Antibody mutations against a glyoxalase family protein

The target is a glyoxalase/fosfomycin resistance/dioxygenase domain-containing protein, or possibly one domain of it.

Target sequence: MQADVFHLAYPIKDKEDTRLFYRDILGCSVGREAKNWIDFNFFGHQLSFHIRPDAFTGPSVTNDVDGKKVPVRHFGAVLDWQDWHVLRDRLVEFNIEFVIKPYIRFKGETGEQATMFFLDPSGNALEFKSFKDRSQIFAP

Starting antibody Fv, with heavy and light variable domains: VH: QITLKESGPTLVKPTQTLTLTCTFSGFSLPFEYIEASWIRQPPGKALEWLALIGHFFKNKNNPSLKSRLTVTKDTSKNQVVLTMTNMDPVDTATYYCARVYYNYIFDYWGQGTLVTVSS VL: DIQMTQSPSSLSTSVGDRVTITCRASQGIGTDLAWYQQKPGKAPKLLIYEASTLQSGVASRFSGSGSGTDFTFTISSLQPEDVATYFCQQAFNLPATFGQGTKLEIK

The predicted pose of the binder on its target:
Amino acid sequence: MQADVFHLAYPIKDKEDTRLFYRDILGCSVGREAKNWIDFNFFGHQLSFHIRPDAFTGPSVTNDVDGKKVPVRHFGAVLDWQDWHVLRDRLVEFNIEFVIKPYIRFKGETGEQATMFFLDPSGNALEFKSFKDRSQIFAP
Amino acid sequence: QITLKESGPTLVKPTQTLTLTCTFSGFSLPFEYIEASWIRQPPGKALEWLALIGHFFKNKNNPSLKSRLTVTKDTSKNQVVLTMTNMDPVDTATYYCARVYYNYIFDYWGQGTLVTVSS
Amino acid sequence: DIQMTQSPSSLSTSVGDRVTITCRASQGIGTDLAWYQQKPGKAPKLLIYEASTLQSGVASRFSGSGSGTDFTFTISSLQPEDVATYFCQQAFNLPATFGQGTKLEIK
């Protein structure tokens, strides 16, 4: 059995800030919405947000990666190489603050991959990856 | 090309509150997406980062100055405003506003305004 | 806070000479380093960011290198208009922090 669309739900602090970020900056179309929630088409997957500011009052769980506190919980997509670079350029154009700035790992090697981490307006962490050779996505 | 200009008082007495305004022009993005920072330079000393304001990540202030700093953004006037309370002679410096680029790089600066704190 | 230490604090050299200024961070900062030029009475001007990327409109005689904790700024052939103070700045974490500066003069 193989799912067509991944579903993910996360809390947010503010619906209008979230709409501006996901729709206007990331290019995600809005799905259904109500007073306390909003859905997005997140790169072909269903991303559901519920307004719950109380979810952000406790301590964050992070890993220390090269002196950066990187949230353990994060989500994103693996994009085609060209699409990853288009998104990177758009995020830089909009001056998004990165947790991990866009960079290439294992450059020139079989596992060559691009990655970037940033936060949405509520502090949810996103990671967008791309593999130069897409056969490497699930490679052991 | 983007330009920034600081304005405000050049002389402030100890304990008074300083208010400086940075006016932006020549920018291509909507002003609400522009991140700005305040940075000061005491005479003969290194630059000191004060605060940053962005659309999504709100105010970030230098912890060494605690709650003395408030930065606000007025999109109707294309302005960023610094308020700094309880001024002291050690706060005498040239105050710059700058545009923030690619996290914490300052690619365009205003000309600066010297603020002297004395009785 | 990440401390930035520059060397030397001042330098006097001749037009046409190669100038080298170093900057050391108190912890690893990857390539998140910028170099600024500041002339007397003027605001700093960004020359280099990401350790080695030249800002648009900046002369090619300026260059930067390094990663981690040790960084180098170079002027390949000093020109009279390059008389200034030069600062490094880490852009890795807040608070952003600056080196104390290197005053460059012509003999």

The site on the target combines a hydrophobic patch (Leu20, Phe21, Ile25, Phe94, Leu119, Pro121), a stretch of helix and loop from Val92 to Pro102 bearing both charges, and a small area around Gly67 and Lys68.

All structures and binding outcomes here are computed, and none is measured. Antibody residues are marked heavy or light, and unmarked residues belong to the target. Numbering runs sequentially along each chain, without an antibody scheme. Each design is made from and compared with the parent, the best design so far.

1. What does heavy Glu35Arg, in CDR-H1, do to the starting antibody? Prediction: The design is predicted to bind better and becomes the parent. The original glutamate sits close to Glu97, putting like charges together. Arginine instead forms a salt bridge with Glu97 and lies against both it and Asn95. The gain probably comes from replacing repulsion with attraction.

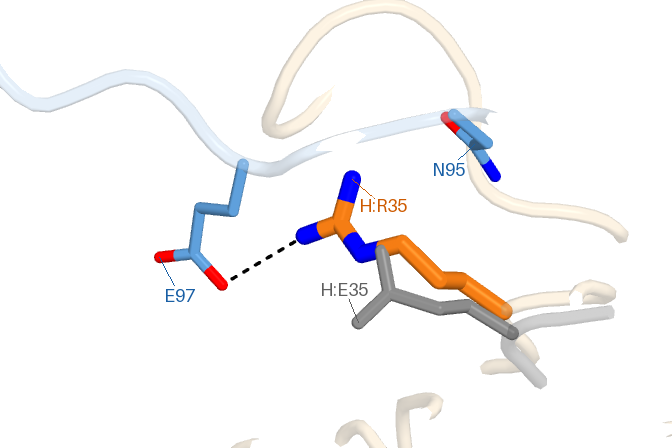
Heavy Glu35Arg is shown with the old side chain in gray, the new one in orange, and target Asn95 and Glu97 in blue. Here and below, any dashes link polar atoms that lie close in one sampled model; a bond that most other predictions lack is treated as absent in the text.

2. How does heavy Tyr33Asn in CDR-H1 fare with heavy Tyr102Asp in CDR-H3? Prediction: Predicted binding is weaker, so the parent stays. Heavy Tyr33 rests on Leu20, Ile25 and Phe94, whereas asparagine finds no lasting contact. Heavy Tyr102 covers Val92, Phe98, Lys101 and Pro102, and aspartate trades this, plus a backbone hydrogen bond to Asn95, for a salt bridge with Lys101. The charge pair seems a poor substitute for the aromatic packing.

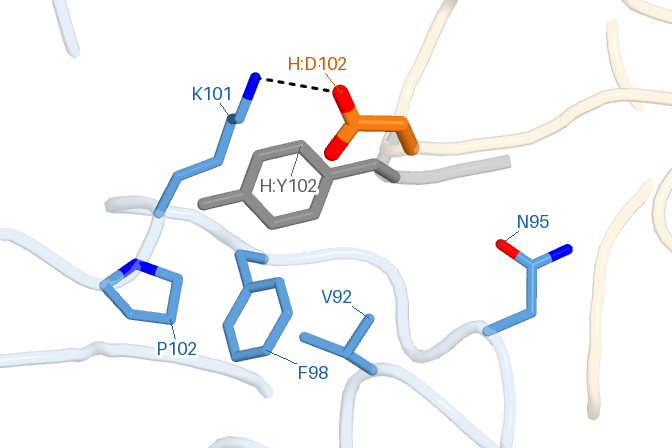
Heavy Tyr102Asp is shown with target Val92, Asn95, Phe98, Lys101 and Pro102.

3. What follows from heavy Arg35Asn together with heavy Asn103Val in CDR-H3? Prediction: This pair is predicted to bind worse and is dropped. Heavy Asn35 hydrogen bonds to the Asn95 backbone but offers Glu97 no charge. Heavy Val103 still touches Phe98 and Lys101, yet loses the contact with Glu97 and the hydrogen bond to the Phe98 backbone. Either polar loss could be responsible.

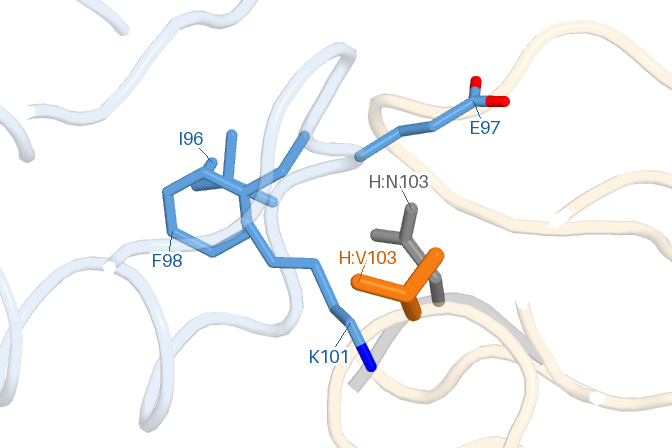
Heavy Asn103Val is shown with target Ile96, Glu97, Phe98 and Lys101.

4. What happens when heavy Phe57Ile in CDR-H2 accompanies heavy Asn103Arg? Prediction: Predicted binding is far weaker, and the parent is kept. In the parent, heavy Phe57 leans on Leu119, and heavy Asn103 hydrogen bonds to the Phe98 backbone beside Lys101. A long, positive arginine might fit badly there, but the new complex cannot be placed reliably, so its contacts offer no explanation.

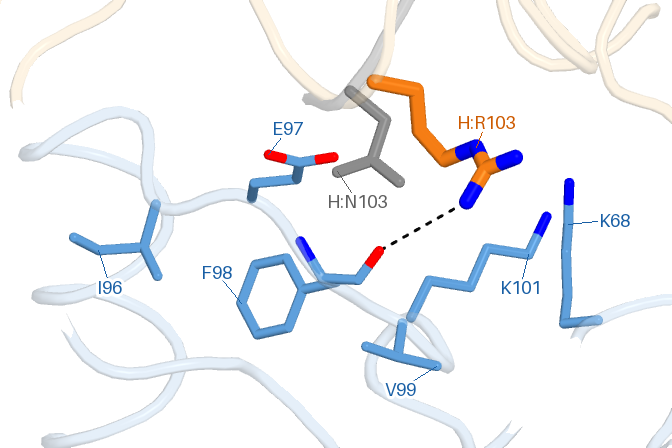
Heavy Asn103Arg is shown with target residues including Glu97, Phe98 and Lys101.

5. How does the antibody respond to heavy Arg35Tyr with light Asn93Met in CDR-L3? Prediction: It is predicted to bind worse, and neither mutation is kept. Tyrosine touches Asn95 but gives up the Glu97 salt bridge, while heavy Tyr33 slips off Leu20 and Ile25. Light position 93 only grazes the target before and after, which makes the heavy mutation the likelier cause, though it is not isolated.

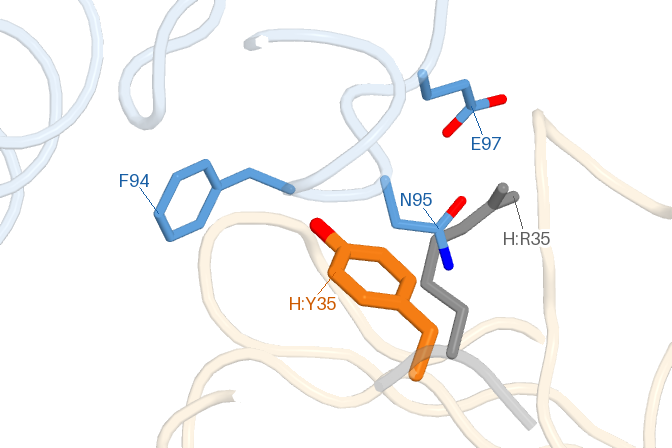
Heavy Arg35Tyr is shown with target Phe94, Asn95 and Glu97.

6. What is the effect of the CDR-L3 neighbours light Phe92Ser and light Asn93Tyr? Prediction: Predicted binding weakens, leaving the parent in place. Serine retains the backbone hydrogen bond to Lys68 but lacks the ring that lies against Gly67 and Lys68. The new tyrosine takes up contact with both residues, so moving the ring along by one position apparently does not reproduce the original fit.

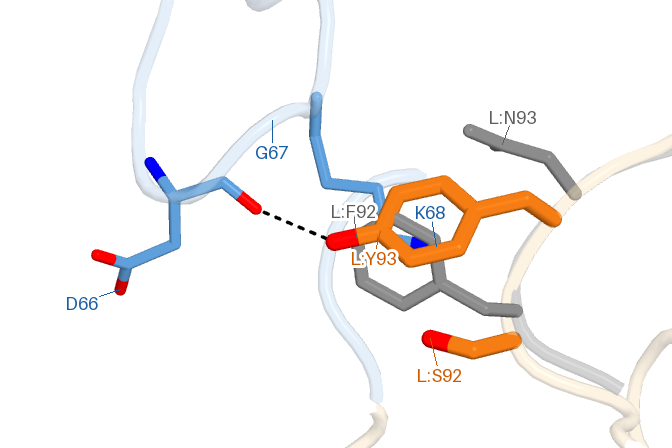
Light Phe92Ser and light Asn93Tyr are shown with target Asp66, Gly67 and Lys68.

7. What does light Ala91Asp in CDR-L3 do alone? Prediction: Predicted binding is about the same, and the parent stays. Alanine has no stable contact, while aspartate forms a salt bridge with Lys101. That lysine already pairs with light Asp32 and light Glu50 in the starting antibody, so another acid may add too little to outweigh the cost of shedding its water.

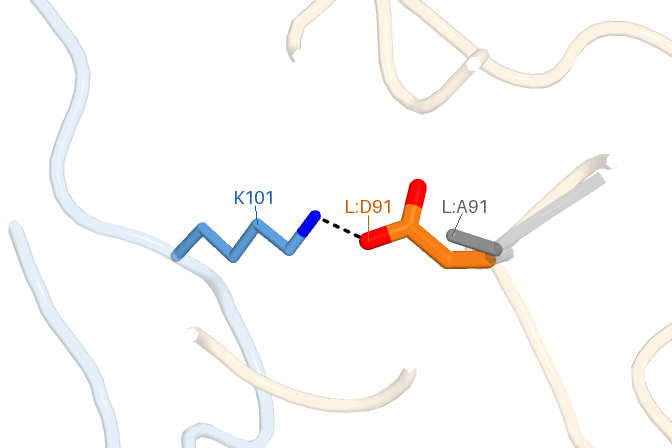
Light Ala91Asp is shown with target Lys101.

8. How does heavy Arg35Lys compare with the parent? Prediction: It is predicted to bind about equally well, and arginine is retained. Lysine touches Asn95 but makes no salt bridge with Glu97 here, and heavy Tyr33 loses Ile25. This suggests that having a positive residue in place of an acid near Glu97 matters more than one particular bridge.

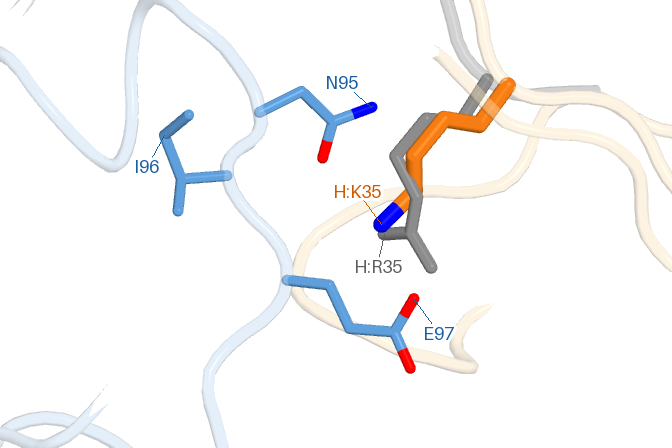
Heavy Arg35Lys is shown with target Asn95, Ile96 and Glu97.

9. What if heavy Arg35Lys comes with light Phe92Thr? Prediction: The combination is predicted to bind worse and is set aside. This time lysine does bridge to Glu97, although it loses arginine's packing. Threonine keeps the backbone hydrogen bond to Lys68 and adds another, but the ring's contact with Gly67 and Lys68 disappears. Since the lysine alone changes little, losing light Phe92 is the probable cost.

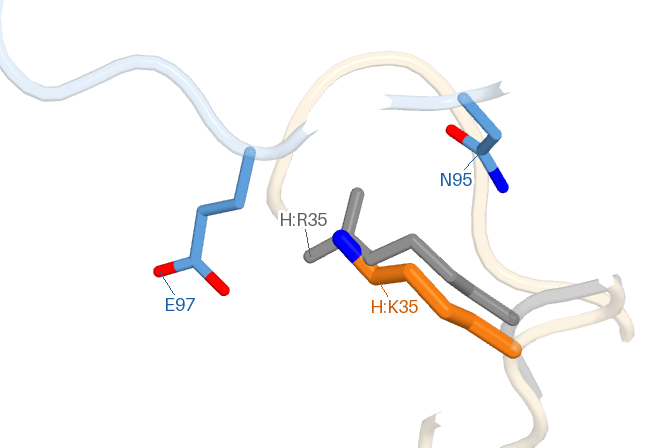
Heavy Arg35Lys is shown with target Asn95 and Glu97.

10. What comes of heavy Glu32Ile in CDR-H1 plus light Phe92Tyr? Prediction: Predicted binding hardly changes, and neither is adopted. Heavy position 32 goes from no stable contact to brushing Asp17. Tyrosine preserves the packing and backbone hydrogen bond with Lys68, though not the Gly67 contact. Elsewhere, heavy His55 gains Ile96 while CDR-H3 loses some contact with Val92 and Pro102. Another aromatic ring seems tolerable at light position 92 in this setting.

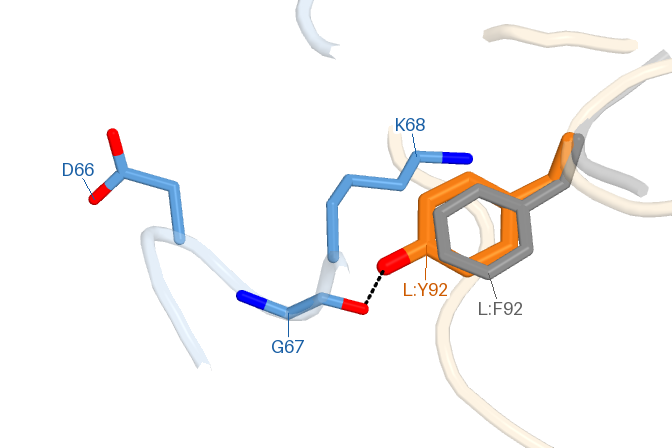
Light Phe92Tyr is shown with target Asp66, Gly67 and Lys68.

11. How do heavy Phe57Met and light Phe92Val fare together? Prediction: Predicted binding is weaker, so both phenylalanines stay. Methionine does not maintain the contact with Leu119, and valine keeps only the backbone hydrogen bond to Lys68. Both replacements are hydrophobic, which suggests that size and shape also count at one or both positions.

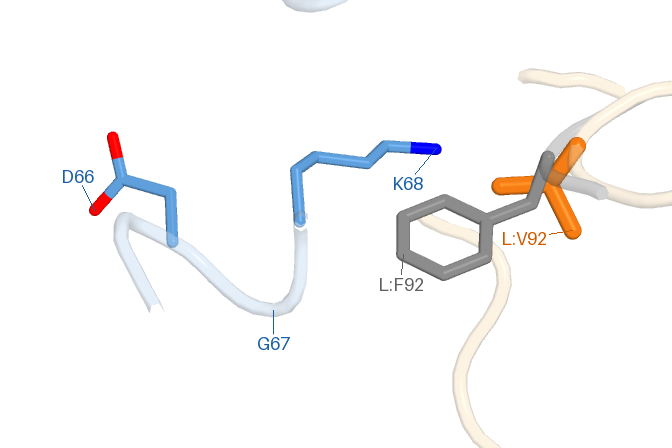
Light Phe92Val is shown with target Asp66, Gly67 and Lys68.

12. What results from heavy Leu29Tyr in CDR-H1 with heavy Phe57Arg? Prediction: The design is predicted to bind much like the parent, which remains. Tyrosine loses leucine's contact with Phe94, and arginine exchanges Leu119 for a salt bridge with Asp17. Heavy His55 and heavy Lys58 gain hydrogen bonds to the target backbone, while heavy Tyr33 leaves Leu20 and heavy Tyr101 leaves Val92. Polar gains may roughly balance the lost packing.

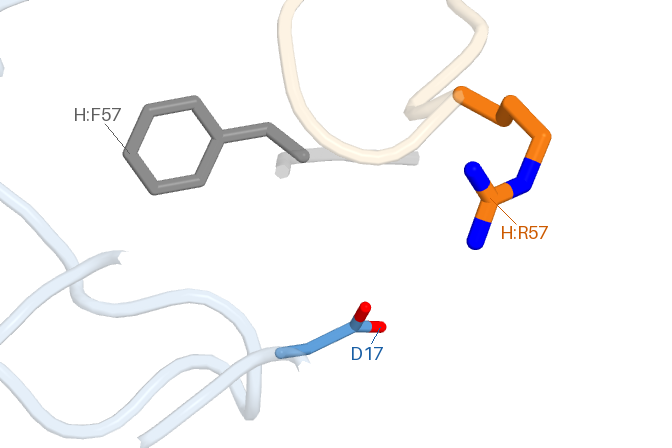
Heavy Phe57Arg is shown with target Asp17, with the old antibody laid onto the new pose.

13. What do heavy Tyr102Phe and heavy Tyr104Ile do in CDR-H3? Prediction: The design is predicted to bind far worse and is discarded. Phenylalanine keeps most contacts of heavy Tyr102, apart from Val92. Isoleucine loses both the hydrogen bond and the packing that heavy Tyr104 makes with Glu97, and the salt bridge from heavy Lys60 to Glu97 also goes. Disruption around Glu97 is the likeliest explanation, although neither mutation is tested alone.

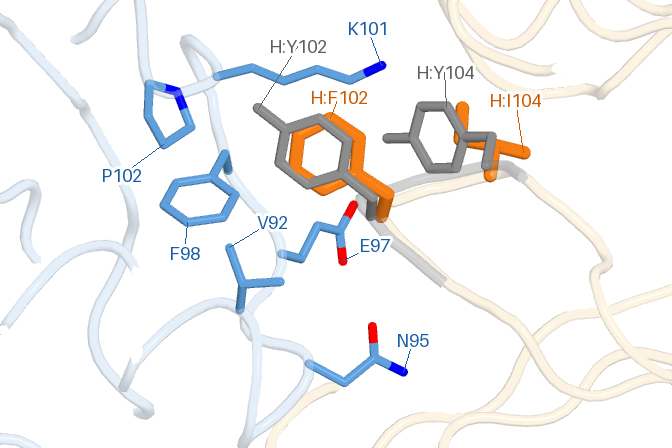
Heavy Tyr102Phe and heavy Tyr104Ile are shown with target Val92, Asn95, Glu97, Phe98, Lys101 and Pro102.

14. What happens when heavy Gly54Arg in CDR-H2 is paired with light Ala91Asp? Prediction: Predicted binding is stronger, and both join heavy Arg35 in the new parent. Neither old residue has a stable contact. Now heavy Arg54 bridges to Glu97 and light Asp91 to Lys101, and light Asp32 gains a bridge to Lys68. Heavy Lys60 lets go of Glu97, and heavy Tyr102 loses its backbone hydrogen bond to Asn95. Because light Ala91Asp alone makes little difference, the arginine appears to supply the gain, by itself or in concert with the aspartate.

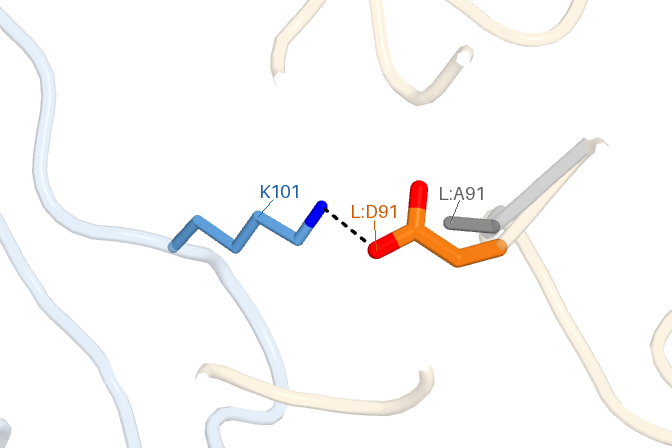
Light Ala91Asp is shown beside target Lys101.

15. How does this parent respond to heavy Arg35Lys with light Phe92Tyr? Prediction: The result is predicted to bind worse and is not carried forward. In this parent, heavy Arg35 hydrogen bonds to the side chain and backbone of Asn95 as well as bridging to Glu97, whereas lysine scarcely reaches either. Tyrosine keeps the Lys68 contacts and swaps packing against Gly67 for a hydrogen bond to its backbone. Both mutations appear in earlier designs with little effect, so arginine's richer network may now be harder to replace.

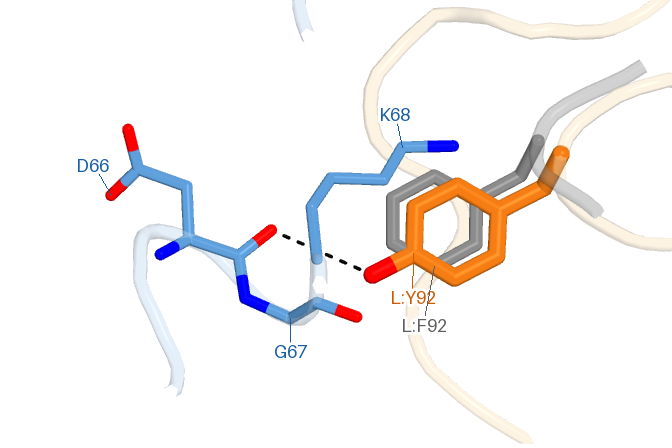
Light Phe92Tyr is shown beside target Asp66, Gly67 and Lys68.

16. What is the effect of heavy Leu29Lys with heavy Val100Thr in CDR-H3? Prediction: This design is predicted to bind better and becomes the parent. Lysine preserves the contact with Phe94 and adds packing and a salt bridge with Glu93, as suits a hydrocarbon stem with a charged tip. Threonine keeps valine's backbone hydrogen bond to Asn95, while neighbouring heavy Tyr101 gains contact with Asn95 and a hydrogen bond to the Val92 backbone. Either mutation, or both, may contribute.

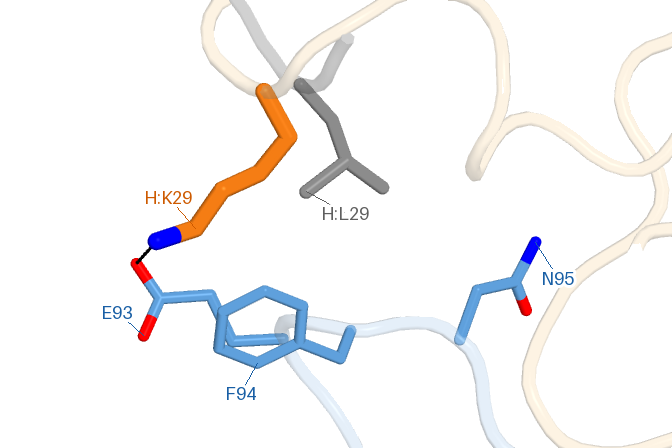
Heavy Leu29Lys is shown with target Glu93, Phe94 and Asn95.

Design 16 is the best overall, with a confidently modelled interface, and is predicted to bind far better than the start. It carries heavy Leu29Lys, heavy Glu35Arg, heavy Gly54Arg, heavy Val100Thr and light Ala91Asp.

Final sequence: VH: QITLKESGPTLVKPTQTLTLTCTFSGFSKPFEYIRASWIRQPPGKALEWLALIRHFFKNKNNPSLKSRLTVTKDTSKNQVVLTMTNMDPVDTATYYCARTYYNYIFDYWGQGTLVTVSS VL: DIQMTQSPSSLSTSVGDRVTITCRASQGIGTDLAWYQQKPGKAPKLLIYEASTLQSGVASRFSGSGSGTDFTFTISSLQPEDVATYFCQQDFNLPATFGQGTKLEIK

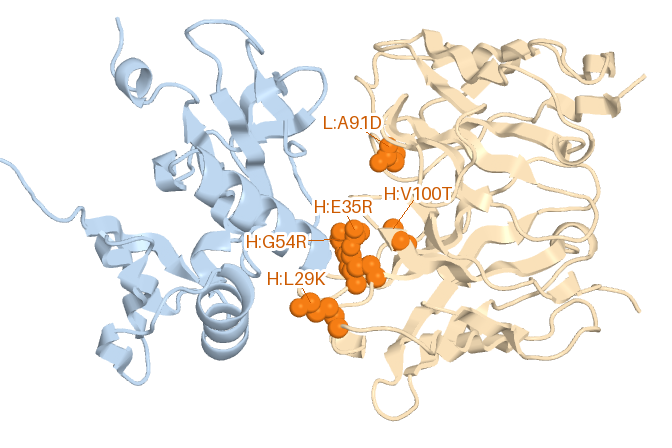
The final complex is shown with the target in pale blue, the antibody in pale orange, and side chains that differ from the start as orange spheres.

For this target, the predictions favor positive charge facing the acids: arginine at heavy 35 and heavy 54 around Glu97, supported by the hydrogen bond from heavy Tyr104. They also favor heavy Lys29 beside Glu93, tested only together with heavy Thr100. Acids at light 32, 50 and 91 meet Lys101, though adding the last does little alone.

Aromatic side chains carry most of the modelled packing. Heavy Tyr33, heavy Phe56 and heavy Phe57 cover the hydrophobic patch, heavy Tyr101 and heavy Tyr102 line the stretch from Val92 to Pro102, and light Phe92 lies against Gly67 and Lys68. Small, polar heavy Asn103 bonds to the Phe98 backbone.

The predictions, mostly from paired mutations, argue against an acidic or neutral residue at heavy 35, against replacing heavy Asn103, and against removing the rings at heavy 33, heavy 102, heavy 104 or light 92. New salt bridges look most useful when they add to the existing packing without displacing it.